The alpha subunit of acetyl-CoA carboxylase presents a binder with a mixed chemical problem. At the site considered here, strands and helices bring aromatic and aliphatic side chains together with acidic and basic ones. A binder must cover the nonpolar surface without stranding a charge or polar group away from both water and a partner.

The target sequence is: MAQFEPGHLHIQRAALQPNDFSYDINLHYEVLHDASRGKYVHFNVEGHINDKPFKDEFDLDKNEWYNFASSADHIARRNGLPTTSVLSLSMHSHYDACFEDIRDRIGAQSGDAVSAEHLDPHG

The starting design, a three-helix minibinder of 67 residues, is: SDDEEALIYEMGKAVISLVRRAKGEKRIIRARVLFEIAAQYFVSKGYDEEKLDKAIDEFIEKYIKKQ

Modelled complex:
Amino acid sequence: MAQFEPGHLHIQRAALQPNDFSYDINLHYEVLHDASRGKYVHFNVEGHINDKPFKDEFDLDKNEWYNFASSADHIARRNGLPTTSVLSLSMHSHYDACFEDIRDRIGAQSGDAVSAEHLDPHG
Amino acid sequence: SDDEEALIYEMGKAVISLVRRAKGEKRIIRARVLFEIAAQYFVSKGYDEEKLDKAIDEFIEKYIKKQ
């Protein structure tokens, strides 16, 4: 189960059996700029896997993020007959909002043409 | 055929590349986080969450923990 807010994704799964895997993960992210690296996504992650607590932080450069997101899309398309009969899963808009939010944040900082054109239609 | 297992195997190649700089427990945690982000996307496309989670668990055990 996932809950999304801008900049924050909370992912959790309860173990149903003793051998089952459980987790409670809080992911916070922001897009930052470094003169030498350019744009990058900074992740702060904390929570528990089973009963073991963790806390970590790491970065993906803009290109690493785009490659990761593009790979997920390409893989899904290549393997995909969507099982549209699973309608309850398609109602989980929270699940893809993280990709959209990060893409929007990268675009907003770069001043992507779409954002600039939308703000000033007379250009 | 089990589409979810194939998705995770292919996604795992990208995940391995992104976490190779991390060591030990940090590597496992970062891999899980990246897989769960990708799994959220696959679920939004109609893939089965439980099958994805199982495939992720198996991939981490086989390819991430056994270094």

Nothing here is measured: the structures are computed, and each outcome comes from comparing predicted interfaces. Every round applies its substitutions to the binder that is the best design so far.

## Round 1: F42I

Binder F42, in helix 2, rests on target A72 and A76. With F42I, the binder is predicted to hold the target more loosely. Isoleucine keeps A72 but trades A76 for I75, and the pose shifts, costing helix 1 several contacts. A flat ring probably covers the small alanines better than a shorter, branched chain.

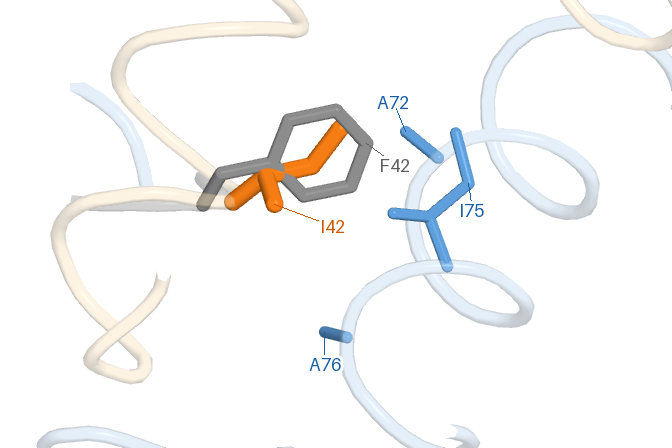
F42I beside target A72, I75 and A76, with the old side chain gray, the new one orange and target residues blue. Here and below, any dashes link polar atoms that lie close in one sampled model; the text goes by what most predictions agree on, which may be fewer bonds.

## Round 2: E10T and E25Q

Binder E10, in helix 1, touches target I75 and pairs with R78, while binder E25, in helix 2, pairs with target K52. The variant with E10T and E25Q underperforms the starting design in the prediction. T10 keeps I75, and Q25 lies against target I49 and F54. Both salt bridges are gone, a plausible cause, though their separate costs are unknown.

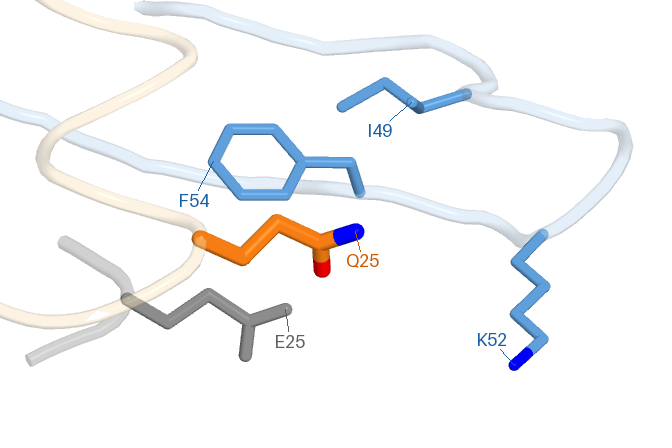
E25Q with target I49, K52 and F54.

## Round 3: V33Q and L34F

In the middle of helix 2, binder V33 contacts target L27 and V45, and binder L34 contacts target F68. For the V33Q and L34F variant, predicted binding deteriorates sharply. No reliable placement emerges. An amide among hydrocarbons, or a ring too large for the leucine's space, could be responsible.

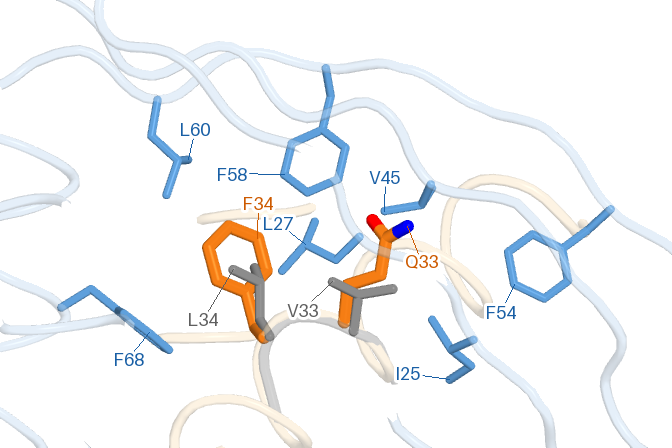
V33Q and L34F, overlaid on the earlier pose, near target L27, V45, F58 and F68.

## Round 4: K45R

Binder K45, near the end of helix 2, only grazes target P82. K45R yields a tighter predicted binder. Arginine forms a salt bridge with target D96, probably helped by its reach and broad guanidinium group. Elsewhere, binder E50 replaces binder D57 as the partner of target R13. K45R is carried forward.

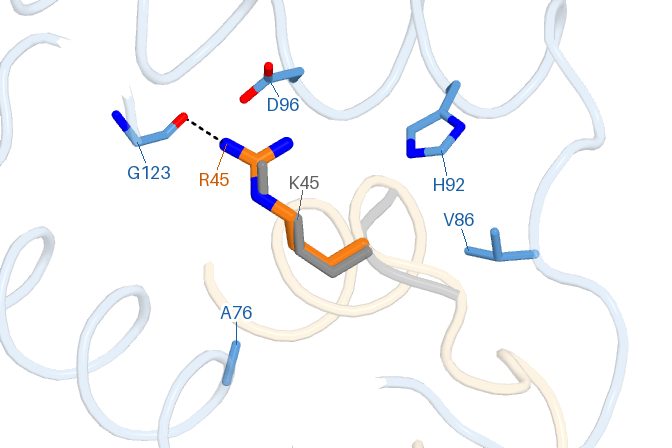
K45R with target A76, H92 and D96.

## Round 5: G46I

Binder G46, in the loop after helix 2, lies at the fringe of target P82 and H92. G46I seems to hurt modelled binding badly. Isoleucine finds no consistent partner, and binder Y47 loses its hydrogen bond to the backbone of target G80. The turn may need a backbone conformation that glycine adopts easily and isoleucine resists.

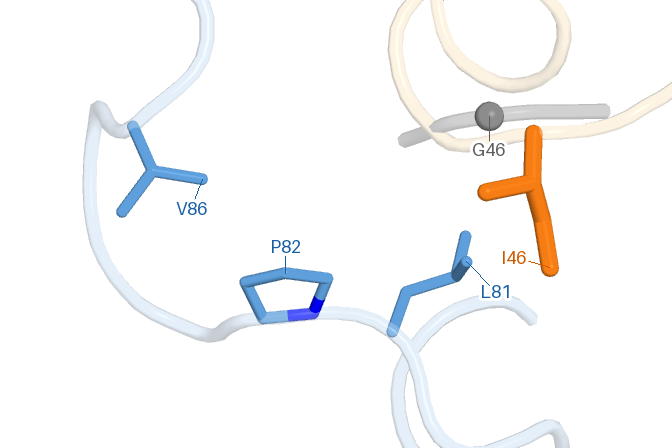
G46I near target L81, P82 and V86.

## Round 6: L34V and S44E

Binder L34 sits against target F68. Binder S44, late in helix 2, touches target H92 and D96 and makes a backbone hydrogen bond to H92. With L34V and S44E, the binder is expected to bind far more loosely, and its position becomes uncertain. Valine may fall short of F68, or glutamate may repel D96.

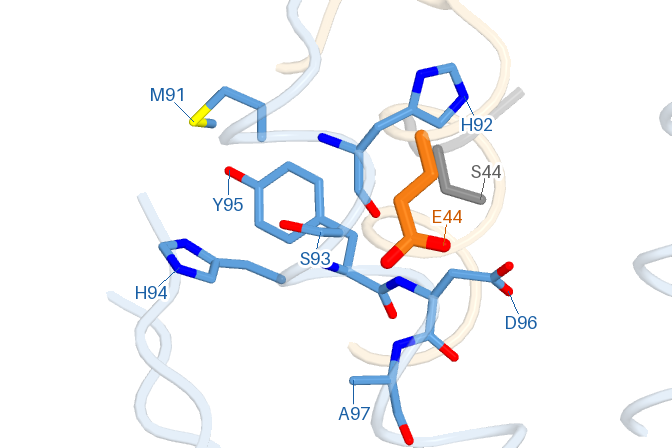
S44E, superimposed on the earlier pose, beside target H92, Y95 and D96.

## Round 7: A14L and V33E

Binder A14, in helix 1, just brushes target S71, and binder V33 contacts target V45. The binder with A14L and V33E falls far behind the best design so far in the prediction. Again there is no dependable pose. Burying a carboxylate is costly, which makes V33E the likelier cause, but leucine might also crowd the target helix.

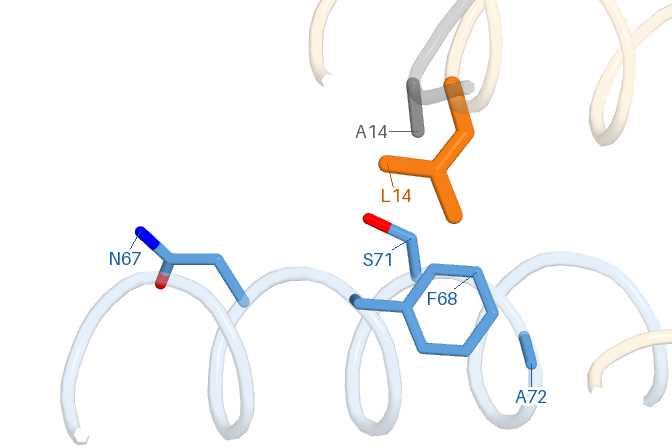
A14L, overlaid on the earlier pose, facing target N67, F68, S71 and A72.

## Round 8: Q40W

Binder Q40, in helix 2, touches target A2 and Y95. For Q40W, computed binding weakens. Tryptophan keeps both neighbours, adds target F4, L9 and H94, and donates a hydrogen bond to the Y95 backbone, so the local contacts do not explain the decline. Helix 3 does rearrange its contacts with target R13 and F21, which may offset the added packing.

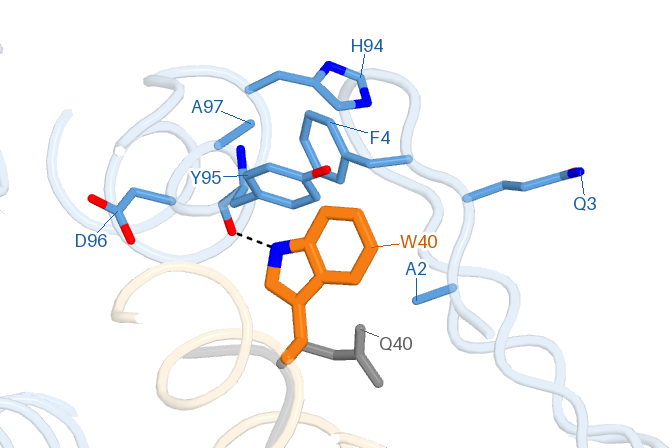
Q40W among target A2, F4, H94 and Y95.

## Round 9: Q40G and Y47F

Binder Q40 meets target A2 and Y95, while binder Y47, in the loop, lies on target P82 and hydrogen-bonds to the G80 backbone. Q40G with Y47F yields a looser predicted binder. Glycine scarcely reaches Y95, and phenylalanine touches target N79 but has no hydroxyl for G80. Either loss could matter, as could glycine's tendency to destabilize helices.

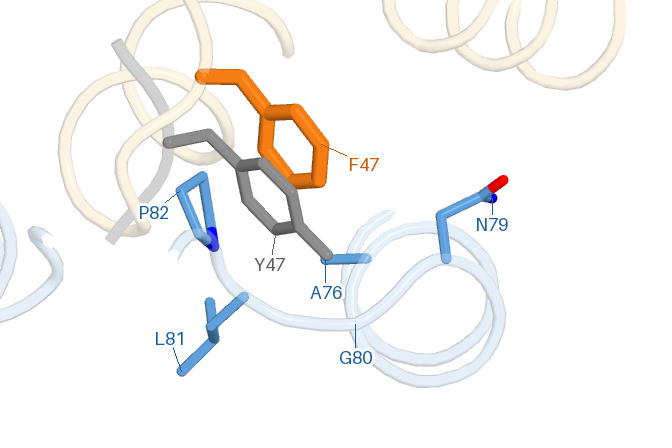
Y47F beside target N79, G80 and P82.

## Round 10: L34Q and Y47N

These substitutions replace binder L34, which contacts target F68, and binder Y47, which contacts target G80 and P82. Together, L34Q and Y47N appear very damaging to predicted binding, and no convincing complex forms. Asparagine is much shorter than tyrosine, and glutamine brings polarity to an aromatic surface. All three replacements of L34 have ended this way, although each came with another substitution.

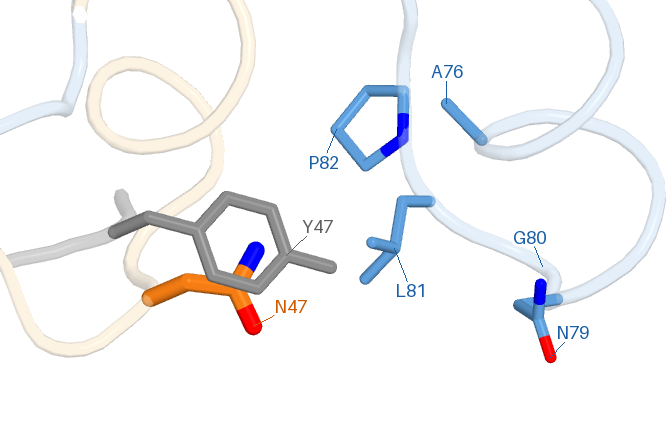
Y47N near target N79, G80 and P82.

## Round 11: R45K and D53Q

Binder R45 pairs with target D96. Binder D53, in helix 3, touches target R13, F21 and Y23, with a hydrogen bond to Y23. With R45K and D53Q, the modelled binder holds the target more loosely. Lysine makes only glancing contact with D96, while glutamine keeps R13 and the hydrogen bond but leaves F21. This agrees with the preference for arginine in round 4, though D53Q may contribute.

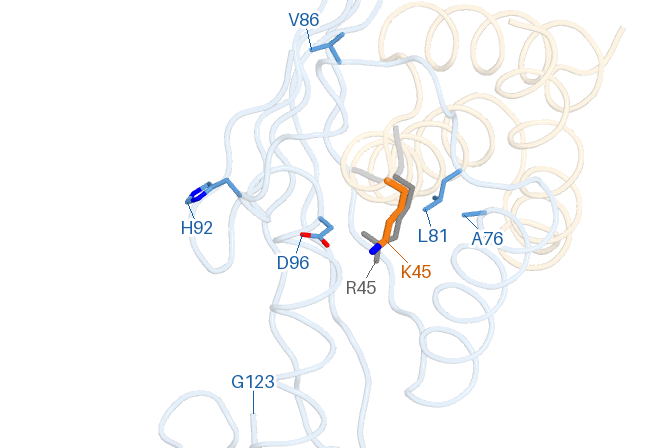
R45K with target L81, H92 and D96.

## Round 12: E36R

Binder E36, in helix 2, lies against target Y23 and hydrogen-bonds to it. The binder with E36R is predicted to underperform the best design so far by a wide margin. Arginine touches target I11 and Y23, but the hydrogen bond disappears. The tyrosine hydroxyl probably wants an acceptor here, which a carboxylate supplies and a guanidinium cannot.

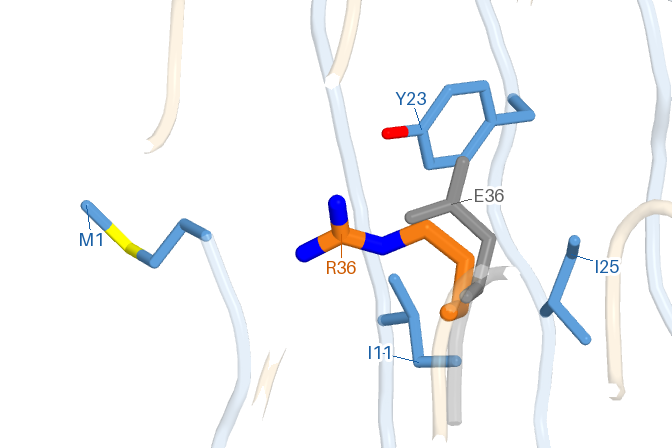
E36R with target I11, Y23 and I25.

## Round 13: L7E and E50Y

Binder L7, in helix 1, contacts target I75 and N79. Binder E50, in helix 3, pairs with target R13 but sits near the like charge of D20. For the L7E and E50Y variant, predicted binding deteriorates greatly. E7 keeps I75, hydrogen-bonds to N79 and takes over target R78 from binder E10. Y50 rests on D20, the R13 salt bridge is lost, and the pose shifts. The new polar contacts apparently fail to repay those displaced.

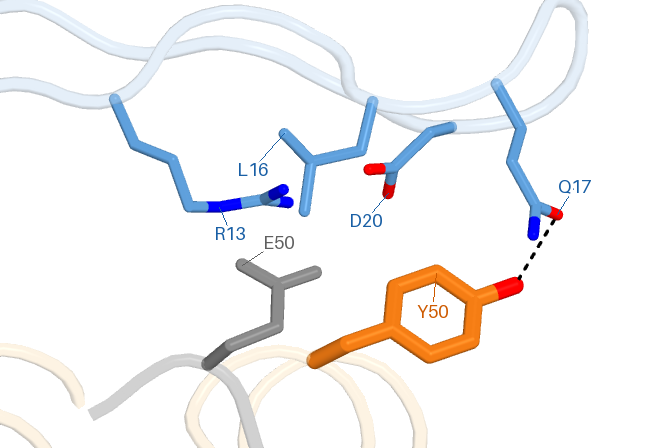
E50Y near target R13, L16 and D20.

## Round 14: I29E

Binder I29, early in helix 2, lies on target F54. I29E yields a much looser binder in the model. Glutamate makes only marginal contact with F54 and with target K52, forming no salt bridge. Nonpolar cover for the ring seems more valuable than an opposite charge near the lysine.

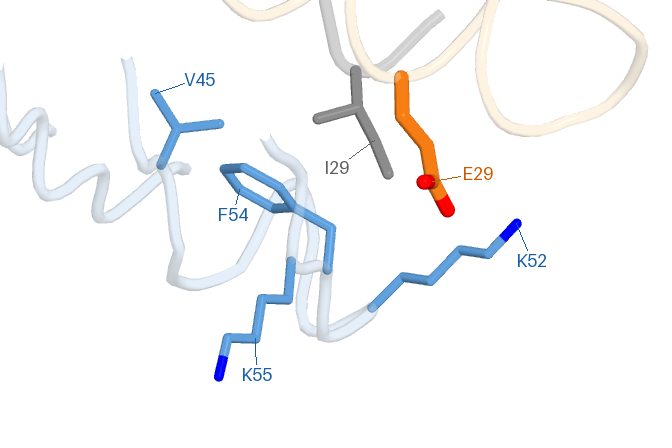
I29E beside target V45, K52 and F54.

## Round 15: L18K and I37V

Binder L18, in helix 1, touches target E64 and F68, and binder I37, in helix 2, reaches target L27, F68 and F99. L18K with I37V seems to hurt predicted binding severely. Lysine keeps the leucine's neighbours, adds target L60 and hydrogen-bonds to N67, whereas valine retains only F99. Shortening isoleucine probably leaves a gap in the core, though the charge beside F68 may also be costly.

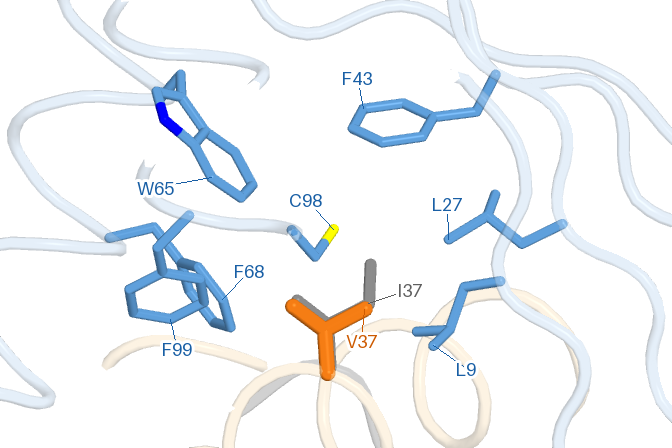
I37V among target L27, F43, F68 and F99.

## Round 16: A14V and E49K

Binder A14 makes slight contact with target S71, and binder E49, in helix 3, hydrogen-bonds to the backbone of target M1. With A14V and E49K, the binder is predicted to grip the target more tightly. Valine fits against target F68 and S71, and lysine hydrogen-bonds to target Y23. Either could explain the gain, which comes despite binder R45 losing its salt bridge to target D96. Both substitutions are carried forward.

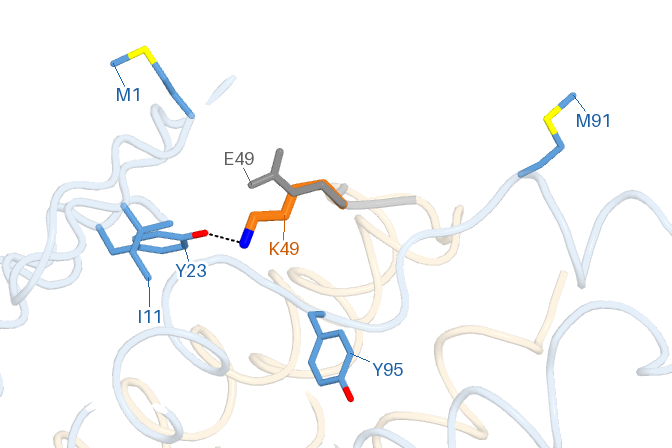
E49K with target M1, I11 and Y23.

## Round 17: S44Q

Binder S44 now only skims target H92, S93 and Y95. The binder with S44Q roughly matches the best design so far in predicted binding. Glutamine touches target Y95 and D96 and hydrogen-bonds to their backbone, and binder R45 regains its salt bridge. Such bonds may merely replace bonds to water. S44Q is not kept.

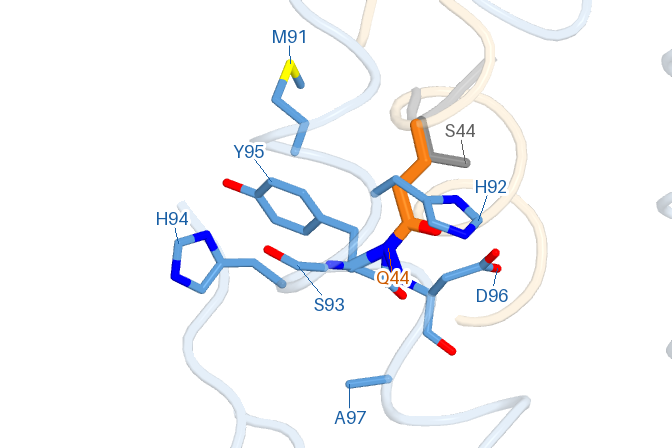
S44Q beside target H92, Y95 and D96.

## What the target wants

The best design overall carries A14V, K45R and E49K. It is predicted to bind better than the start, and its modelled interface is confident.

Its sequence is: SDDEEALIYEMGKVVISLVRRAKGEKRIIRARVLFEIAAQYFVSRGYDKEKLDKAIDEFIEKYIKKQ

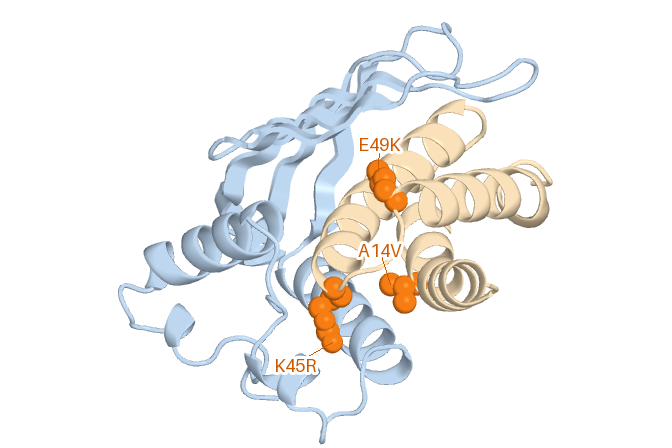
The final complex, with the target pale blue, the binder pale orange and the side chains that differ from the start as orange spheres.

The predictions favor a continuous nonpolar core. In helix 2, binder I29 covers target F54, V33 meets target V45, and L34 and I37 converge on target F68, with I37 also reaching target L27 and F99. Binder Y41 and F42 lay rings on target A72 and its neighbours, while L7, M11, V14 and L18 of helix 1 follow the same target helix. The evidence is most direct for positions 29 and 42, which were changed alone; Y41 and M11 were never varied.

Around this core, the predictions favor specific polar partners: binder E36 for target Y23, E10 and E50 for target R78 and R13, and Y47 for the target backbone at G80. Glycine is preferred at binder position 46 and arginine at 45, although the arginine's salt bridge comes and goes. Lysine at 49 is favored in company with valine at 14, and position 44 accepts serine or glutamine.

The modelled results argue against putting charged or polar groups in the core, shrinking its side chains, reversing the charge at 36, or placing a branched residue in the turn at 46. They also caution against adding contacts for their own sake, since tryptophan at 40 touches more of the target yet is predicted to bind less well.